# Nanobody designs against a DUF370 domain-containing protein from Bacillota

Target sequence: MYVHLGNNYIISFSDIIAILNIEPPISHDLKDVIDMARIERCLVSISEKGKEKSLVICNDKLYLSPISSNTLFKRAANR

Starting nanobody, numbered sequentially along the chain: EVQLVESGGGVVQPGGSLRLSCVASRITGRLLLMAWYRQTPGNQRDWLATIFSGGSTFYADSVKGRFTVSRDNAKNTVYLQMNSLRPEDTALYYCRDFIRNYWGQGTLVTVSS

Structure prediction before any mutation:
């Protein structure tokens, strides 16, 4: 089963560890995770800076998606 | 570079409990996202649990309700409390720094009567 993360990014649901809301206000800890993932080059930004709504944690990569965490959960639950 | 050392593995009877530890050293910065995996011979490493620096936790369905991940940020240590152990939990258990992609050497857990 696959999940569409926006802008033609599609991943297997089985690779998803967590889907987190990053709409403001964002916790200090989540901001640090995103900053470090960018530095370590394991972060995939799907949309323009400032339009991200969710952080999707997968086995090999982290994704910043313009689709809300609630919407992504609904997509995963409906399959 | 980060060095992760797991400990606490051993032999336990079915239904028993073990607590694994993962101590991180040589760290530049904080441990942000830490995970536990396990591996049986001839198989890929299986993800079990993940913990954020802020304490939020996530578990694979196979271990929910039996395993608990926790951390002590002051000691740069992550724990895996394993309860109600079953023979199929027998494996080599690994700690991973998810962002930096470093792995420990593993600690062996054997569950047998």
């Amino acid at each position: 089963m696959y999940v569409h993360l926006g802008n033609n990014y599609i991943i297997s649901f089985s690779d998803i560890i967590a889907i987190l809301n990053i709409e403001p206000p964002i916790s200090h800890d989540l901001k640090d995770v995103i900053d470090m993932a960018r530095i370590e080059r394991c972060l995939v930004s799907i949309s323009e800076k400032g339009k991200e709504k969710s952080l999707v944690i997968c086995n090999d990569k982290l994704y910043l998606s313009p689709i809300s965490s609630n919407t992504l959960f609904k997509r995963a639950a409906n399959r | 570079e980060v060095q992760l050392v797991e400990s606490g593995g051993g032999v336990v009877q079915p239904g028993g409990s073990l607590r694994l530890s993962c101590v991180a050293s040589r760290i530049t910065g904080r441990l942000l996202l830490m995970a536990w995996y396990r591996q049986t011979p001839g198989n890929q490493r299986d993800w079990l649990a993940t913990i954020f620096s802020g304490g939020s936790t996530f578990y694979a369905d196979s271990v929910k309700g039996r395993f608990t991940v926790s951390r002590d940020n002051a000691k740069n240590t992550v724990y895996l409390q394993m309860n109600s152990l079953r023979p199929e939990d027998t494996a080599l258990y690994y700690c991973r720094d998810f962002i930096r992609n470093y792995w420990g050497q593993g600690t062996l857990v054997t569950v047998s009567s």

Nothing was measured in the laboratory, and all structures and binding outcomes here are model predictions.

## 1. I99T and R100I

With I99T and R100I in place, the binder was predicted to underperform the reference, the best design so far (here the starting nanobody). In CDR3, Ile99 had rested against the target's Met36, Ala37, Glu40 and Leu62, while Arg100 grazed Met36 and Glu40. The new design could not be placed reliably, and neither replacement could be blamed alone.

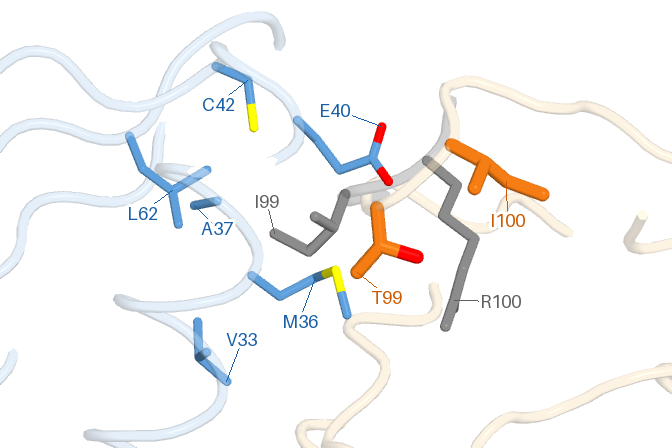
I99T and R100I laid onto the earlier pose near target Met36, Glu40 and Leu62, with old side chains gray, new ones orange and target residues blue. These views use one predicted model apiece and draw its polar contacts as dashes; a bond that most other predictions lack is treated as absent in the text.

## 2. I99K

By the model's reckoning, the I99K design was a far weaker binder than the reference. No dependable pose emerged. Ile99 had occupied a largely nonpolar site, where burying a charge was probably costly despite the target's nearby Glu40.

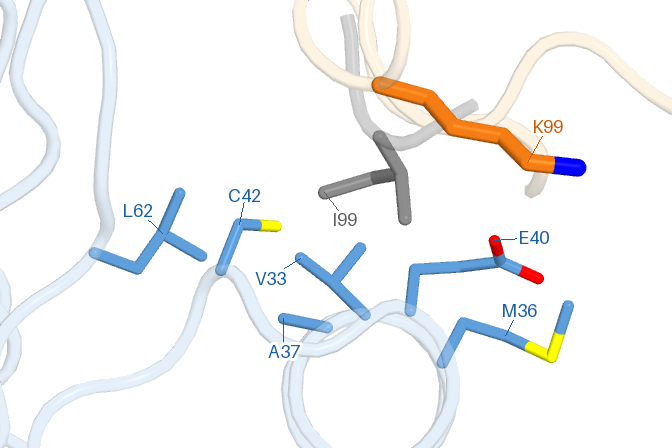
I99K beside target Met36, Ala37, Glu40 and Leu62.

## 3. G54K

The predicted consequence of G54K was essentially preserved binding. In CDR2, Gly54 had made a backbone hydrogen bond to the target's Asp29, whereas lysine simply lay against it. Binder Phe52 gained contact with Asp29, but binder Arg30 lost its salt bridge there. These changes may have cancelled out, and the reference stayed.

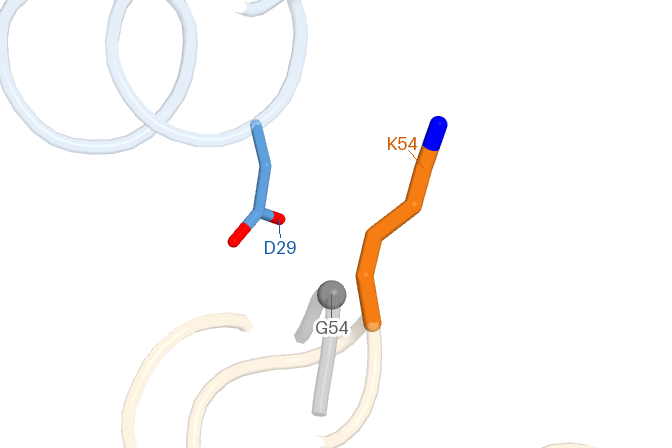
G54K beside target Asp29.

## 4. T50I and I99Y

After T50I and I99Y, the binder was expected to hold the target more loosely than the reference did. Ile50 in CDR2 made fuller contact with target Ile17. Tyr99 hydrogen-bonded to the backbone of target Val33 and reached Cys42, but left Glu40. In CDR1, Arg30 lost its salt bridge to target Asp29, and Leu32 lost target Asp32 and Val33. The bulky ring may have displaced that loop, though its effect was not isolated.

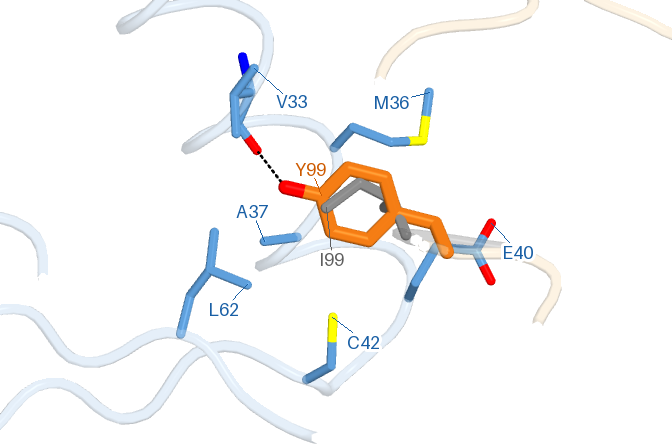
I99Y among target Val33, Met36, Ala37, Cys42 and Leu62.

## 5. L32H and I99M

For the design carrying L32H and I99M, computed binding was weaker than that of the reference. Binder Leu32 had covered Asp32, Val33 and Met36 on the target's helix, near the site held by Ile99. Either the more polar histidine or the flexible methionine could have fitted poorly, but no reliable pose was available to tell.

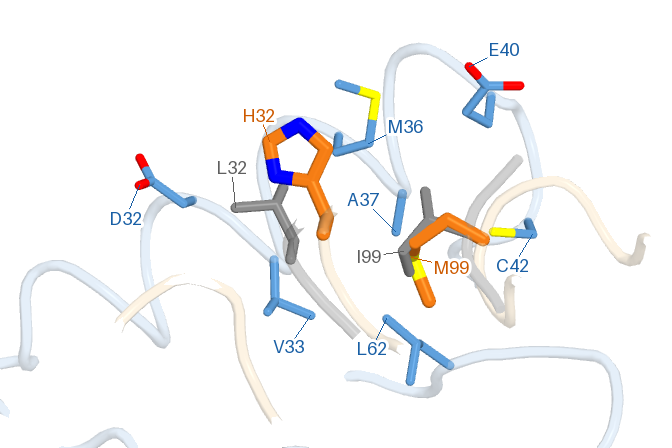
L32H and I99M near target Asp32, Val33, Met36 and Leu62.

## 6. I99L

For the I99L design, the predicted strength of binding grew greatly. Leucine kept the target's Met36, Ala37 and Leu62 and traded Glu40 for Val33, although binder Leu33 lost touch with target Ile57. Branching one carbon farther from the backbone probably suited this nonpolar pocket better. The design became the reference.

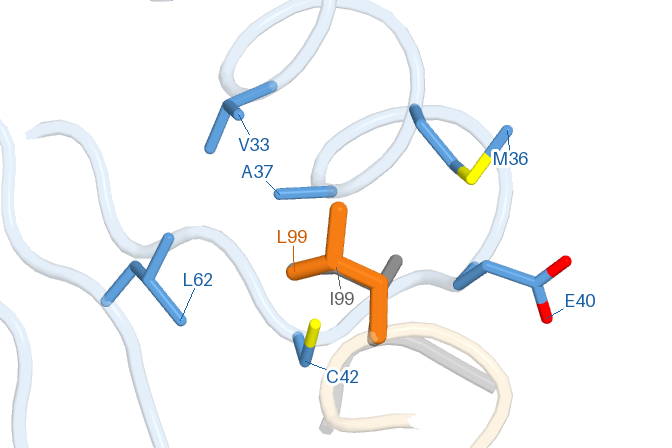
I99L among target Val33, Met36, Ala37 and Leu62.

## 7. F52L and R100K

With F52L and R100K in place, the binder was predicted to outbind the reference. Phe52 in CDR2 had contacted target Leu20, Leu30, Val33 and Ile57, while leucine only brushed the first two. At binder position 100, contact shifted from target Met36 to Glu40, a natural partner for lysine. That pairing may have helped, but the replacements were not separated. Both were carried forward.

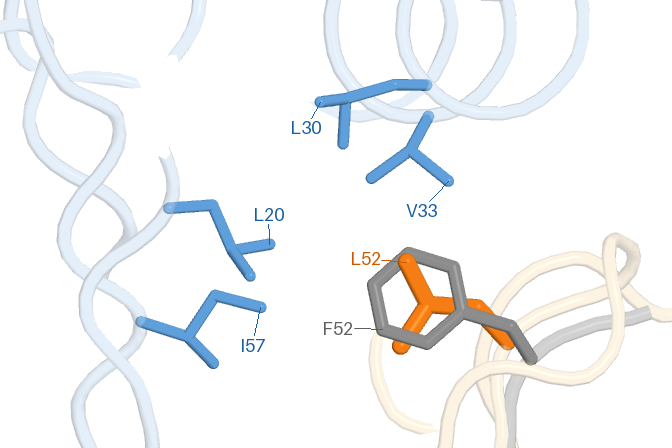
F52L near target Leu20, Leu30, Val33 and Ile57.

## 8. L32I

By the model's reckoning, the L32I design was a weaker binder than the reference. Isoleucine kept the target's Asp32 and Val33 but missed Met36, and binder Arg30 lost its salt bridge to target Asp29. Leucine's shape apparently spanned this helix better.

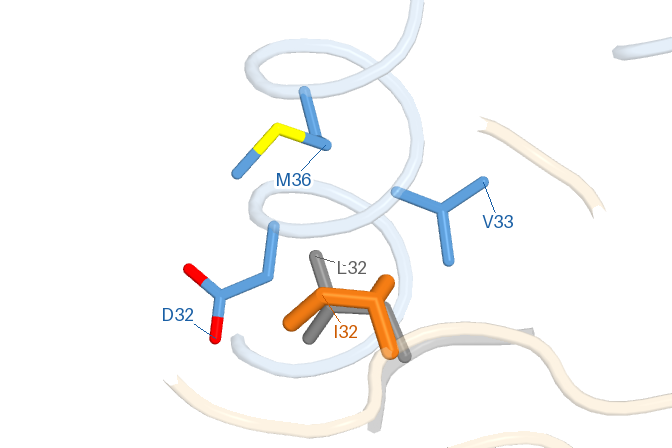
L32I beside target Asp32, Val33 and Met36.

## 9. L99V

The modelled consequence of L99V was greatly weakened binding. Valine touched target Met36, Ala37 and Glu40 but not Val33 or Leu62, and the binder's framework Tyr37 lost its hydrogen bond to target Asn59. The shorter side chain probably left the pocket underfilled.

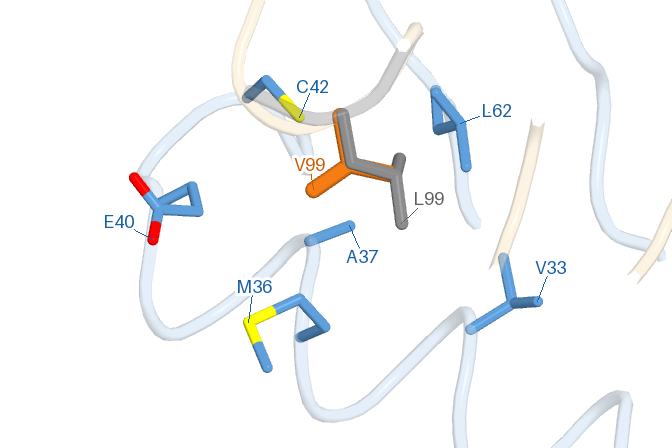
L99V near target Val33, Met36, Ala37, Glu40 and Leu62.

## 10. L33A and F98W

After L33A and F98W, the binder was expected to hold the target far more loosely than the reference did. Leu33 in CDR1 had touched target Ile57 in the reference, but alanine made no lasting contact. In CDR3, Trp98 gave up phenylalanine's contacts with target Ile17 and Cys58, reached Asp60 and Lys61, and hydrogen-bonded to the Asn59 backbone. Binder Tyr37 and Ser53 lost their hydrogen bonds to target Asn59 and Asp29, respectively. A cavity, crowding or both may have been responsible.

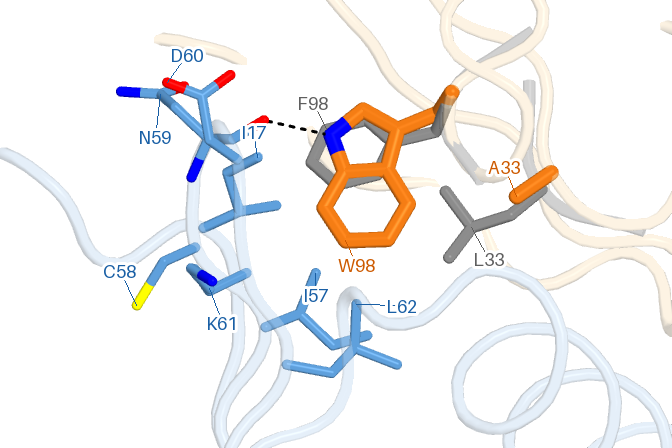
L33A and F98W near target Ile17, Ile57, Asn59, Asp60 and Lys61.

## 11. F98I

For the F98I design, computed binding was stronger than that of the reference. Phe98 had lain against target Ile17, Ile57, Cys58, Asn59 and Leu62, whereas isoleucine only skimmed Ile17, Cys58 and Asn59. The gains came elsewhere: binder Thr50 met target Ile17, Gly54 made its backbone hydrogen bond to target Asp29, and Arg96 formed a salt bridge with target Asp60. Removing the ring may have let these neighbors settle. This design became the reference.

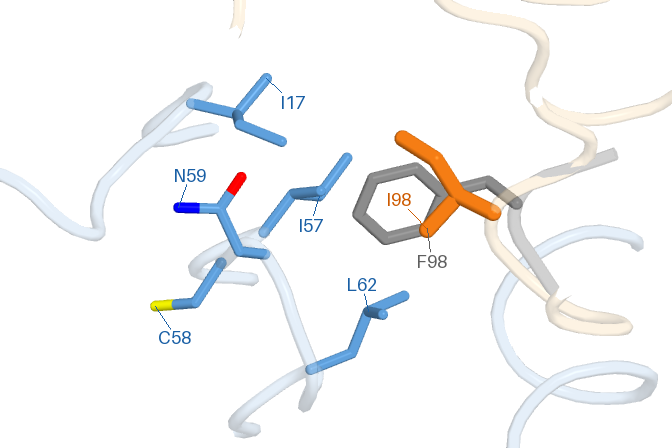
F98I near target Ile17, Cys58 and Asn59.

## 12. K100F

For the K100F design, the predicted strength of binding shrank sharply. Lys100 had formed a salt bridge with target Glu40, which phenylalanine could not supply. The complex could no longer be modelled with confidence, suggesting that the charge pair mattered.

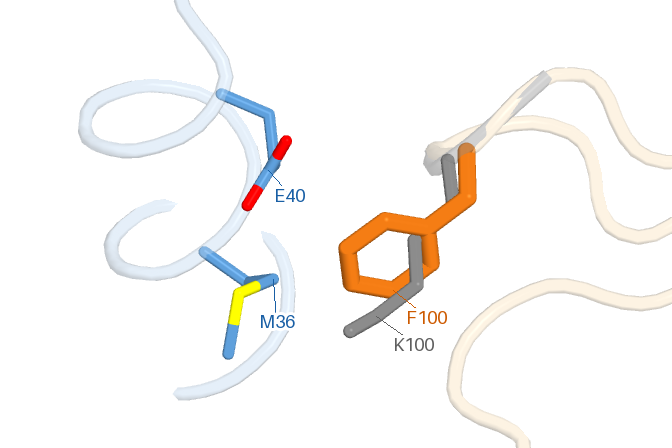
K100F near target Met36 and Glu40.

## 13. L33K

With L33K in place, the binder was predicted to underperform the reference by a wide margin. It adopted a different pose, in which Lys33 paired with target Glu40 instead of touching Ile57 as leucine had. The original nonpolar site probably could not accommodate a charge.

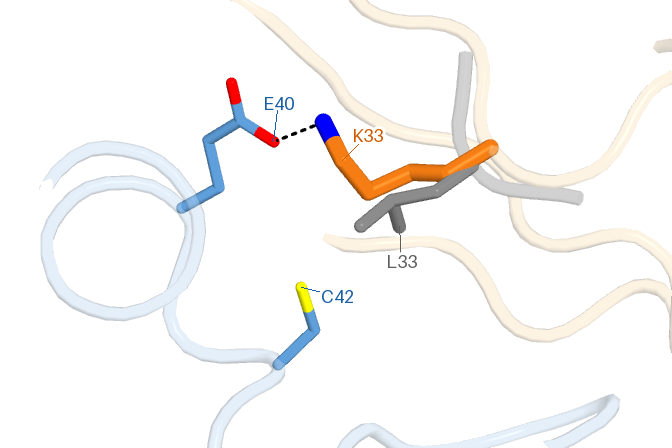
L33K near target Glu40 and Cys42, with the old binder laid onto the new pose.

## 14. R96Q

By the model's reckoning, the R96Q design was a much weaker binder than the reference. Arg96 in CDR3 had gripped a target loop through the Asn59 backbone and the Asp60 carboxylate. Glutamine, shorter and neutral, made only glancing contact with Asn59. Binder Leu33 gained target Leu62, but Gly54 lost its bond to target Asp29. Arginine's reach and charge probably anchored the loop.

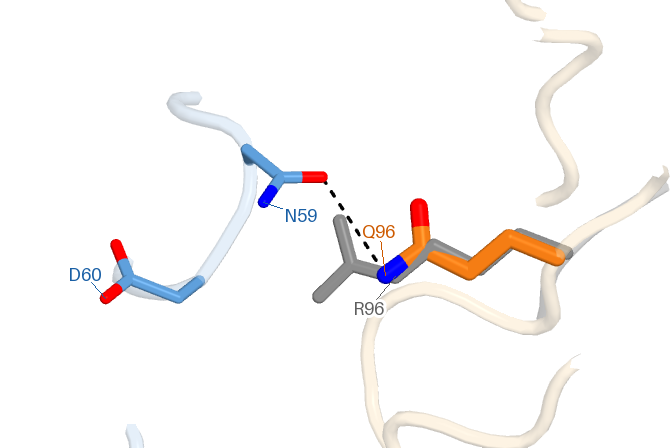
R96Q beside target Asn59 and Asp60.

## 15. L33S

The predicted consequence of L33S was severely weakened binding. Small, polar serine took the place of the leucine that met target Ile57, and no trustworthy pose resulted. Together with the alanine and lysine designs, this suggested a need for nonpolar bulk at binder position 33.

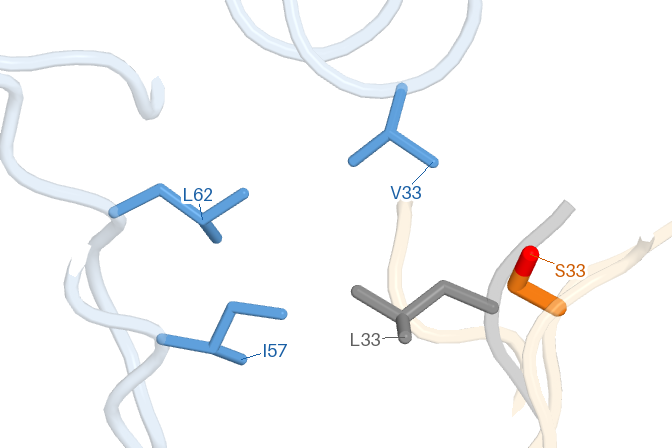
L33S laid onto the earlier pose near target Val33, Ile57 and Leu62.

## 16. T50A and I98V

After T50A and I98V, the binder was expected to hold the target about as tightly as the reference did. Ala50 only grazed target Ile17, and Val98 retained just a light touch on target Asn59. Binder Lys100 gained target Met36, while Leu99 lost target Ala37. Both positions seemed to tolerate trimming, but the reference was kept.

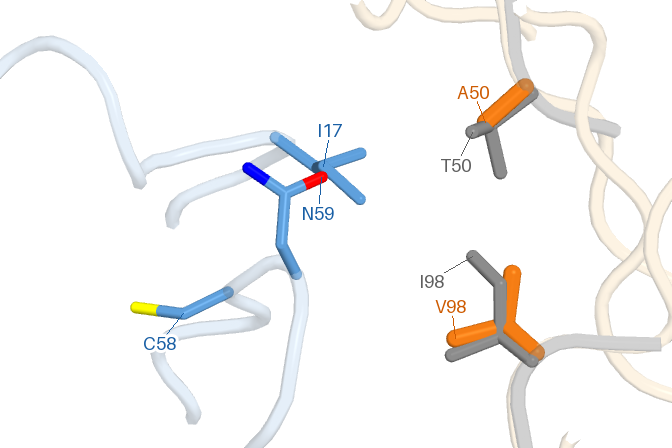
T50A and I98V near target Ile17, Cys58 and Asn59.

## 17. L52G

For the L52G design, computed binding was far weaker than that of the reference, and the pose was uncertain. Leu52 had only brushed target Leu20 and Leu30, so its contacts did not explain a loss this large. Glycine may have loosened CDR2 or left a gap.

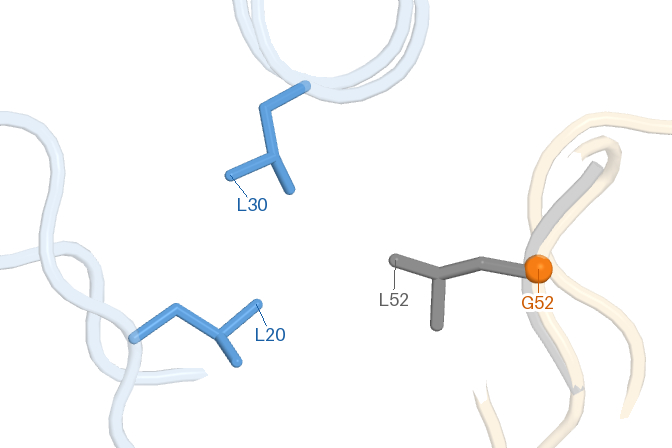
L52G laid onto the earlier pose near target Leu20 and Leu30.

## The resulting binder

The best overall was design 11, carrying F52L, F98I, I99L and R100K. It was predicted to bind far better than the starting nanobody, with a confidently modelled interface.

Final sequence: EVQLVESGGGVVQPGGSLRLSCVASRITGRLLLMAWYRQTPGNQRDWLATILSGGSTFYADSVKGRFTVSRDNAKNTVYLQMNSLRPEDTALYYCRDILKNYWGQGTLVTVSS

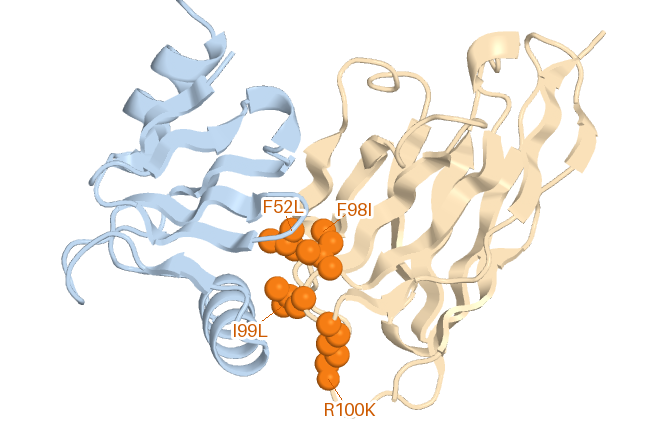
The final complex, with the target pale blue, the binder pale orange and side chains that differ from the start as orange spheres.

## What this target wants from a binder

The predictions favored a closely fitted aliphatic core. Binder position 99 did best as leucine, filling the pocket of target Val33, Met36, Ala37 and Leu62. Leucine was also preferred at binder position 32, across the helix, and at 33, against target Ile57. Position 52 appeared to need a side chain, and leucine sufficed. Position 98 did better as isoleucine than as phenylalanine, despite making less contact.

Around that core, the predictions favored positive charges facing the target's acids: binder Arg96 with Asp60 and Lys100 with Glu40. Binder Arg30 also paired with target Asp29 and Asp32, though it was never replaced. Binder Tyr37, Ser53 and Gly54 supplied hydrogen bonds, and Trp47, Thr50 and Phe58 covered the target strand bearing Ile17, Ala18 and Leu20.

The models argued against lysine at binder positions 33 and 99, serine at 33, isoleucine at 32, valine at 99, glycine at 52, and removing the charge at 96 or 100. Larger aromatics at 98 or 99 also looked unpromising, though each was tried only alongside another replacement.